The target is a bacterial protein of the nuclear transport factor 2 family, and the binder is a 117-residue nanobody.

Target sequence: MKKILLLVLLVSGLSGCTQTQVPTTAAGDSSLKAYLPQWEKAQSRFINGDPTLWKQNASHRDDATIFGAFGGHEKGWNEVGARYDWASSQFKDSGASQKIEYLNTGTSGDLAFTVTIERQEQVRLGDQEKPAPRALRVTQIFRKEDGVWKLLHRHADPLVEKKAPTTVPQK

Starting nanobody: QWQLVESGGGLVQAGGSLRLSCTASGFTFRKAAMGWYRQTAGNEREWVAFISASGSTNYADSVKGRFTISRDNAKNTVYLQMNSLKPEDTAVYYCAAFTFGRGTTSWGQGTPVTVSS

This is the structural model for those sequences.
């Protein structure tokens, strides 16, 4: 497990708290880019009803959060983990697949983010008999915990067409 | 507000059975998905089973074939029938309600189950 080590050098001043000798790539690269295929595998299993890899890749700390696509919000692992169990249970094992369009990504120290469109095919939800496509707008924050990237926050909602704004829906 | 009260826990020998009950107070029980979790000291809560509002069930691999979740909407009660109990099933068992239209899960206080070898 490699730690960022702050070295005191006489001339090239220290400007950050997490300065490392080599902030960029090499064998054993722990960058967000190198991690994302593992996260995508976890997502692929989740939309087929298996949350195991997702929960392993999620932060289990008290500041983990989710604004999930099925509504509501959760904070802290007891609530967030239970949300993942419940949300995944809504998906049948239908052979669903997902393609992720990365609109933006960024990393700063031990924090990273992705902004994506998730496009899913052959999803079966709840008691529905027929699979259908599903698309989401997604923002995710990742934090490196003990050298490993974990999902800290997910915000997802349905990808919908732009429409003329309204003030408040009335029913 | 929802209140969940578990009962039916206790001491049982390996191979034995217990039936847990969880009674809800609230107007929306029939619309809620319900679940059972369990927790041992120093560990995270572990999912055991779900039952949807319509009665569809799902189980953790570790309990499939041994545990059955059911519900009685007339009594606002969810059950966990636990058969072929193993020492590994020893835990505090929690009832959970997943409310639609609310932001959080409702939890009971837990009922302890001890399976002796």
């Amino acid at each position: 497990m490699k730690k960022i080590l702050l070295l005191v050098l006489l001339v090239s001043g220290l400007s950050g708290c997490t300065q490392t000798q080599v902030p960029t790539t090499a064998a054993g690269d722990s960058s967000l880019k190198a991690y994302l295929p593992q996260w995508e595998k976890a997502q692929s299993r989740f939309i087929n009803g298996d949350p195991t890899l997702w929960k392993q890749n999620a932060s289990h700390r008290d500041d983990a959060t989710i604004f999930g696509a099925f509504g509501g919000h959760e904070k802290g692992w007891n609530e967030v983990g239970a949300r993942y169990d419940w949300a995944s249970s809504q998906f049948k094992d239908s052979g669903a697949s997902q393609k992720i369009e990365y609109l933006n990504t960024g990393t700063s120290g031990d924090l990273a983010f992705t902004v994506t469109i998730e496009r899913q095919e052959q999803v079966r939800l709840g008691d529905q008999e027929k699979p259908a496509p599903r698309a989401l707008r997604v923002t995710q924050i990742f934090r490196k915990e003990d050298g490993v990237w974990k999902l800290l926050h997910r915000h997802a909602d349905p990808l919908v067409e732009k429409k003329a704004p309204t003030t408040v829906p009335q029913k | 507000q929802w209140q969940l009260v578990e009962s039916g826990g206790g001491l049982v020998q390996a191979g034995g059975s217990l039936r847990l009950s969880c009674t809800a107070s609230g107007f929306t029980f029939r619309k809620a998905a319900m679940g059972w979790y369990r927790q041992t000291a120093g560990n995270e809560r572990e999912w055991v089973a779900f039952i949807s509002a319509s009665g569809s069930t799902n189980y953790a691999d570790s309990v499939k074939g041994r545990f059955t979740i059911s519900r009685d909407n007339a009594k606002n009660t969810v059950y966990l029938q636990m058969n072929s109990l193993k020492p590994e099933d020893t835990a505090v068992y929690y009832c959970a309600a997943f409310t639609f239209g609310r932001g959080t899960t409702s939890w009971g206080q837990g009922t302890p189950v001890t399976v002796s070898s």

Residues are numbered sequentially along each chain, not by an antibody scheme. The site centres on a helical stretch of the target carrying Glu79, Ala82, Asp85, Trp86 and Ser89, flanked by loops. The nanobody meets it with framework residues Tyr37, Trp47 and Trp107, Phe50 in CDR2, and Phe98, Phe100 and Thr105 in CDR3. All structures and effects on binding here are computed, not measured.

## Trial 1: N58K

Is the N58K variant, mutated in CDR2, predicted to bind at least as well as the starting design? Yes, it surpasses the start and becomes the incumbent, the design that further mutations build on. Binder Asn58 only grazes target Ser89, whereas Lys58 hydrogen-bonds to the backbone of target Gly49. Lysine's length probably lets it reach a carbonyl that asparagine cannot.

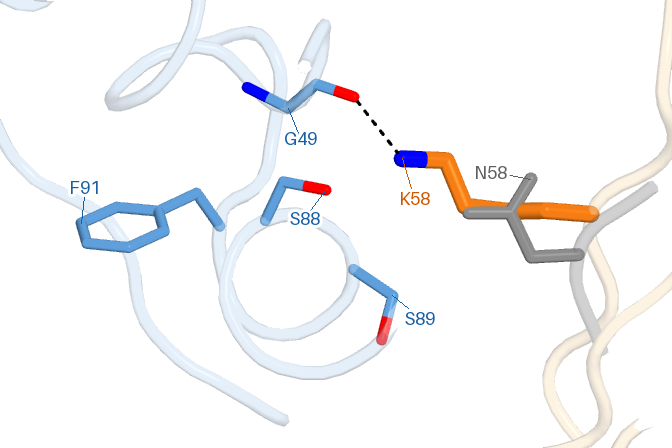
N58K near target Gly49, Ser88, Ser89 and Phe91, with the old side chain gray, the new one orange and target residues blue. Dashes in these pictures mark polar contacts in a single prediction; the text goes by what most predictions agree on, which may be fewer bonds.

## Trial 2: G103S and T104S

Where does the CDR3 pair G103S and T104S land relative to the incumbent? Above it in predicted binding, so both mutations are kept. Binder Ser104 hydrogen-bonds to target Glu79, which threonine only brushes, while binder Ser103 finds no lasting partner. The new bond is a plausible cause, though the two mutations are not tested separately.

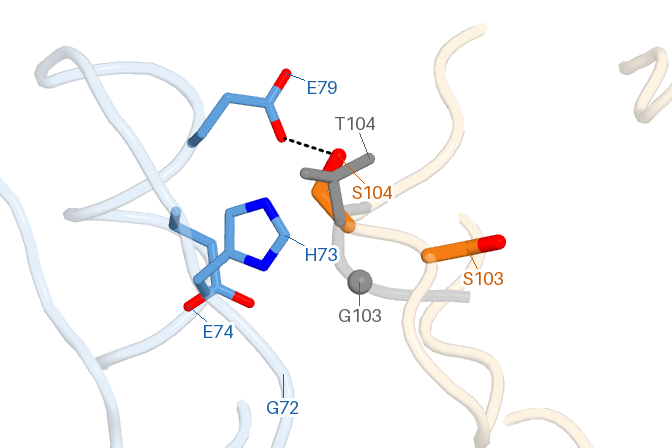
G103S and T104S beside target Gly72, His73, Glu74 and Glu79.

## Trial 3: S104Y

How does S104Y rate as a change to binding? Very harmful, by prediction, so serine stays. Binder Tyr104 loses the hydrogen bond to target Glu79 and gains no steady contact. The nanobody shifts, its Tyr37 and Thr105 leaving target Ala82 and its Glu44 leaving target Trp77. The ring may be too bulky for the original arrangement.

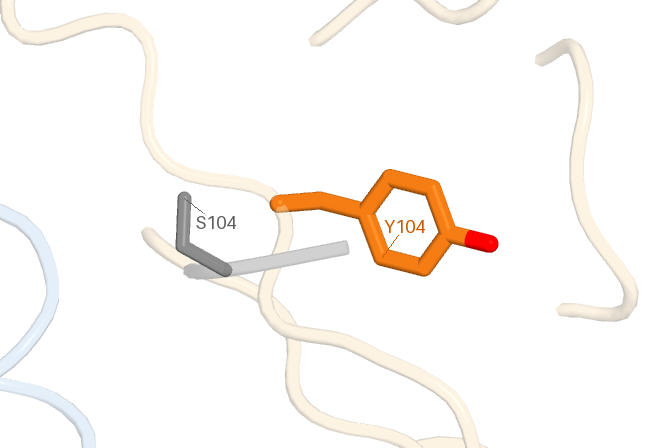
S104Y, with the old binder overlaid on the new pose and no target residue near enough to draw.

## Trial 4: F98G

Where does the CDR3 variant F98G stand against the incumbent in binding the target? Far behind in the prediction, and it is dropped. Binder Phe98 rests against target Ala82 and Trp86, while glycine retains only a faint touch on that tryptophan. Removing the ring presumably leaves this hydrophobic patch poorly covered.

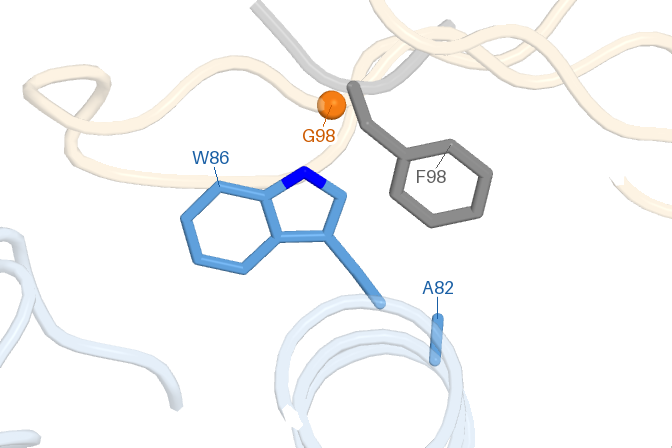
F98G opposite target Ala82 and Trp86.

## Trial 5: K58H

Does K58H clear the bar set by the incumbent? No, it is predicted to fall far short, and lysine remains. Binder His58 lies against target Ser89 but lacks the bond to target Gly49, and binder Thr105 comes off target Ala82. Shorter and mostly uncharged, histidine seems a poor substitute for lysine's flexible reach.

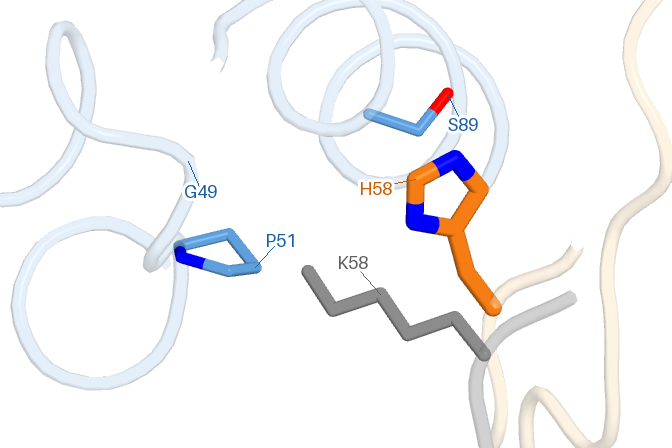
K58H among target Gly49, Pro51 and Ser89.

## Trial 6: R102S and T105D

Where do R102S and T105D, both in CDR3, place the design? Below the incumbent in computed binding, so neither is kept. Binder position 102 hardly meets the target either way. Binder Thr105 makes a backbone hydrogen bond to target Glu79 and contacts target Ala82, whereas Asp105 sits against target Glu74. Repulsion between those carboxylates could explain the loss, though R102S may contribute.

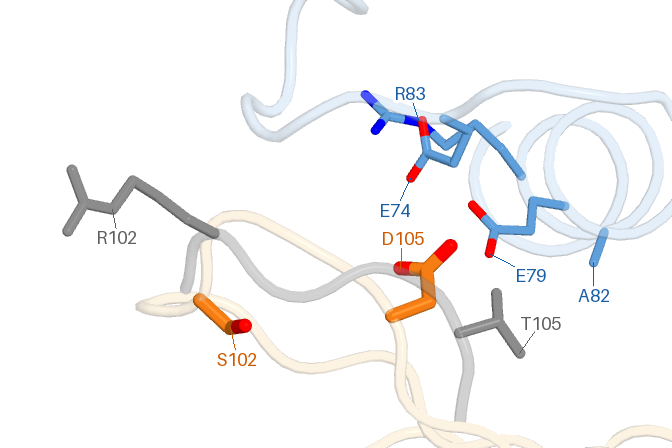
R102S and T105D with target Glu74, Glu79, Ala82 and Arg83.

## Trial 7: S54K

How should S54K, in CDR2, be rated for binding? Most likely neutral, according to the model, and the incumbent stands. Binder Ser54 only skims target Asp127, while Lys54 forms a salt bridge with it, and binder Ser103 gains contact with target His73. The added contacts bring no clear benefit, perhaps because shedding water and immobilising lysine offset the attraction.

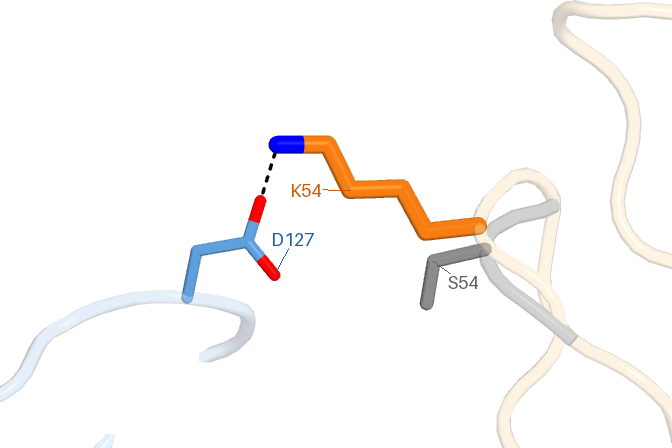
S54K beside target Asp127.

## Trial 8: S54K and K58N

With S54K and K58N together, where does binding stand? Far behind the incumbent, as modelled, so the pair is discarded. This time binder Lys54 scarcely reaches target Asp127. Binder Asn58 bonds to the backbone of target Ser89 instead of Gly49, and binder Thr105 loses target Ala82. Since S54K alone is about neutral, losing Lys58 is the likelier cause.

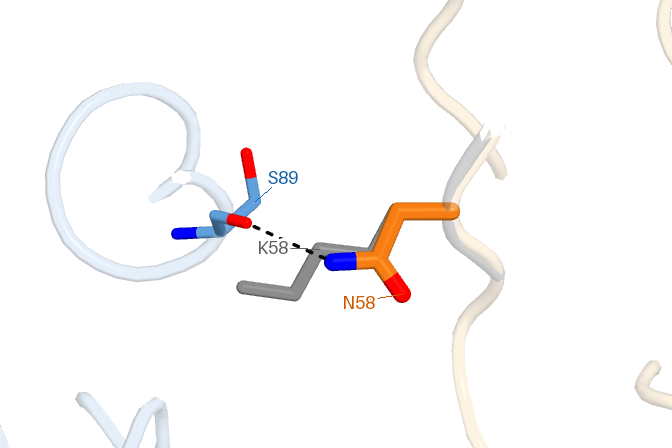
K58N near target Ser89, with the old binder overlaid on the new pose.

## Trial 9: S104D

Is S104D at least as good as the incumbent? No, its predicted binding falls short, and serine is retained. Binder Asp104 loses the hydrogen bond to target Glu79, plausibly because a hydroxyl can donate to a carboxylate and another carboxylate cannot. Binder Ser103 gains contact with target Gly72 and His73, and binder Thr105 gains a bond to target Glu79, but these do not compensate.

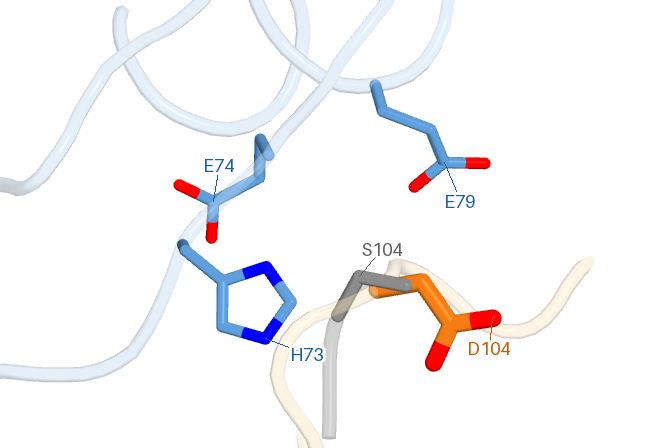
S104D near target His73, Glu74 and Glu79.

## Trial 10: K58E and T105I

Where does the variant with K58E and T105I land? Below the incumbent in modelled binding, and it is set aside. Binder Glu58 cannot donate a hydrogen bond to target Gly49 and has no stable contact. Binder Ile105 leans on target Glu79 and Ala82 without the backbone bond. Either loss could outweigh a new main-chain bond between binder Ser103 and target His73.

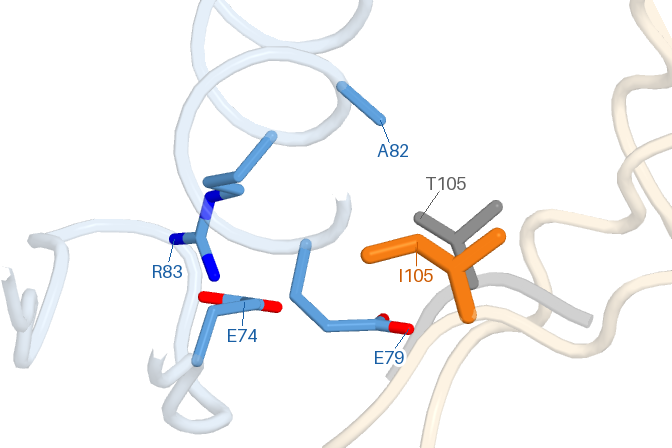
T105I with target Glu74, Glu79, Ala82 and Arg83.

## Trial 11: F98N and G101L

How do the CDR3 mutations F98N and G101L rate? Strongly harmful to predicted binding, so neither is adopted. Binder Asn98 still meets target Trp86 but no longer Ala82. Binder position 101 has no steady partner before or after, while binder Ser103 picks up target Gly72. The result fits a need for a ring at 98, although leucine could also restrict the loop.

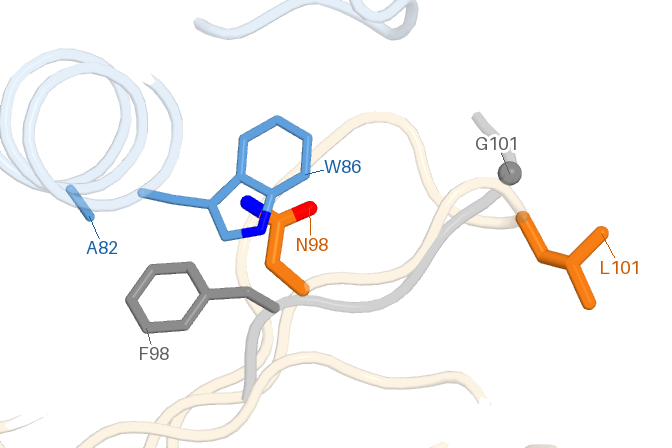
F98N and G101L with target Ala82 and Trp86.

## Trial 12: F50Q and K58N

Where does the CDR2 pair F50Q and K58N stand against the incumbent? Far behind in computed binding, and it is rejected. The nanobody repositions. Its Gln50 bonds to the backbone of target Ser89 but loses phenylalanine's contact with target Trp86, and its Asn58 trades target Gly49 for the backbones of target Phe91 and Asp93. Extra hydrogen bonds need not make a better interface.

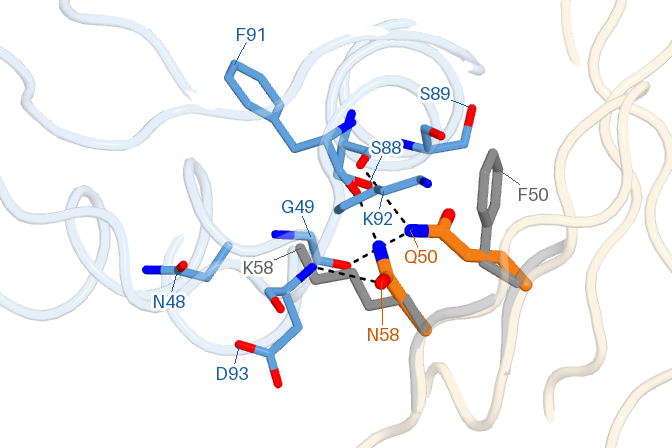
F50Q and K58N near target Gly49, Ser89, Phe91 and Asp93, with the old binder overlaid on the new pose.

## Trial 13: K58M and T105Y

Does a design with K58M and T105Y meet the incumbent's standard? No, it is predicted to fall far short and is not kept. Its placement on the target is too uncertain for contacts to explain why. Chemically, methionine lacks the amine that binder Lys58 offers target Gly49, and tyrosine is much bulkier than binder Thr105.

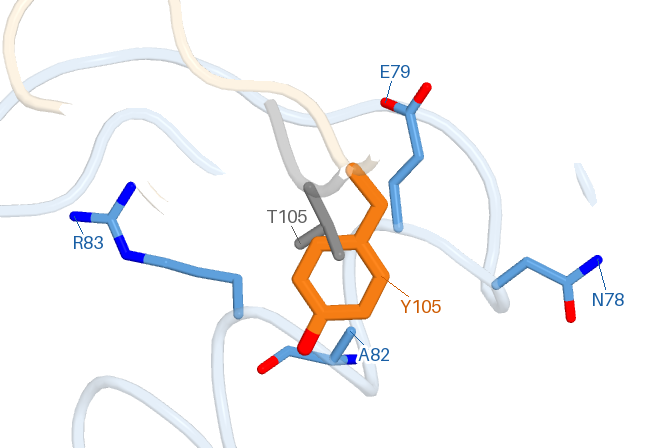
T105Y with target Asn78, Glu79, Ala82 and Arg83.

## Trial 14: A33D and F98Y

Where do A33D in CDR1 and F98Y in CDR3 put the design? Above the incumbent in predicted binding, and both are carried forward. Binder Ala33 only grazes target Trp86, whereas Asp33 presses against it and hydrogen-bonds to it and to target Gln90. Binder Tyr98 preserves the ring contacts with target Ala82 and Trp86. Elsewhere, binder Ser56 bonds to target Lys92, and binder Lys58 and Ser103 settle against target Ser89 and His73, respectively. This trial cannot divide the credit between the mutations.

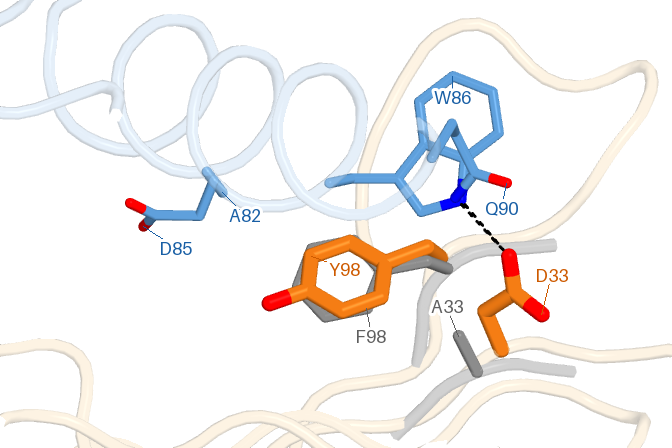
A33D and F98Y facing target Ala82, Asp85, Trp86 and Gln90.

## Trial 15: S104K and T105L

How do S104K and T105L rate as a change to binding? Harmful, by prediction, so the incumbent holds. Binder Ser104 now rests against target Glu79, a contact lysine loses despite its opposite charge. Binder Leu105 meets target Ala82 but gives up the backbone bond to target Glu79, and binder Ser56 and Ser103 lose their recent gains. A looser hold on that glutamate may underlie the decline.

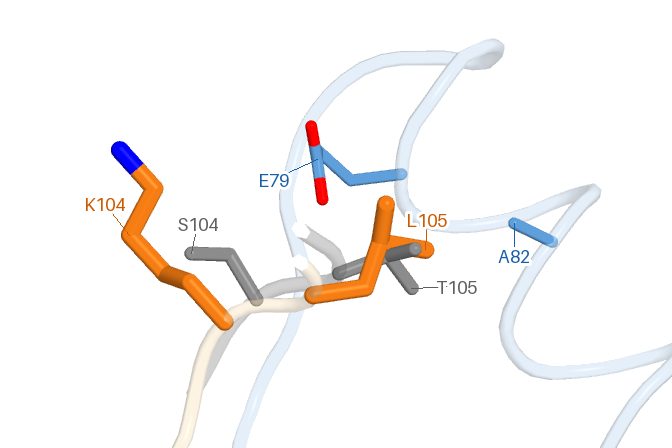
S104K and T105L near target Glu79 and Ala82.

## Trial 16: D33N

Where does D33N stand relative to the incumbent? Behind it in modelled binding, so aspartate stays. Binder Asn33 still touches target Trp86, but the hydrogen bonds to it and to target Gln90 disappear. Binder Ser56 also loses target Lys92, and binder Lys58 loses target Ser89. As the two side chains are similar in size, the carboxylate probably matters as an acceptor for the target's indole and amide hydrogens.

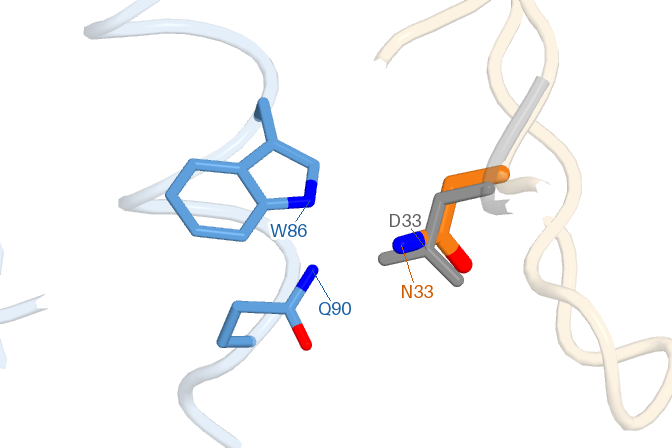
D33N beside target Trp86 and Gln90.

## Trial 17: F100L and R102Y

Does the CDR3 pair F100L and R102Y clear the incumbent's bar? Yes, it roughly matches it in predicted binding, but does not replace it. Binder Leu100 loses phenylalanine's contact with target Trp86, binder Tyr102 only brushes target His73, and binder Ser103 leaves that histidine. The contacts do not explain why these losses are tolerated.

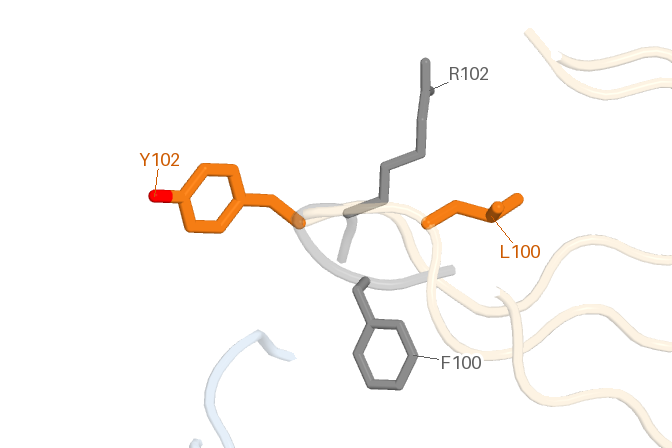
F100L and R102Y, with the old binder overlaid on the new pose and no target residue near enough to draw.

## What the predictions favor

The best design overall comes from trial 14. It carries A33D, N58K, F98Y, G103S and T104S, and is predicted to bind far better than the start, with a confidently modelled interface.

Final nanobody: QWQLVESGGGLVQAGGSLRLSCTASGFTFRKADMGWYRQTAGNEREWVAFISASGSTKYADSVKGRFTISRDNAKNTVYLQMNSLKPEDTAVYYCAAYTFGRSSTSWGQGTPVTVSS

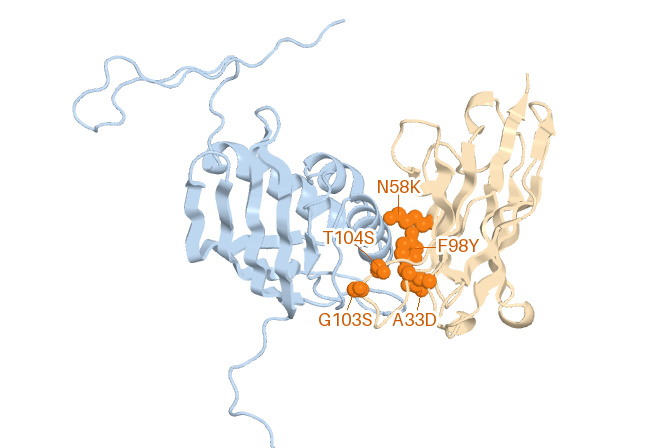
The final complex, with the target pale blue, the binder pale orange and side chains that differ from the start as orange spheres.

The predictions favor an aromatic ring at binder position 98 over target Ala82 and Trp86, aspartate at 33 to accept hydrogen bonds from target Trp86 and Gln90, and lysine at 58 to reach the backbone of target Gly49. Beside target Glu79, they favor the binder's small, uncharged Ser104 and Thr105. Binder Phe50 covers target Ser89, while framework Tyr37, Glu44, Trp47 and Trp107 supply further contacts but are never varied. Binder position 54 tolerates lysine, and 100 and 102 tolerate the one joint change made to them.

The predictions disfavor designs that lose the ring at binder position 98, replace the lysine at 58, swap Asp33 for its amide, or put bulky or acidic residues at 104 and 105, near the target's glutamates. The evidence for positions 50 and 105 comes only from paired mutations, so those preferences are less certain.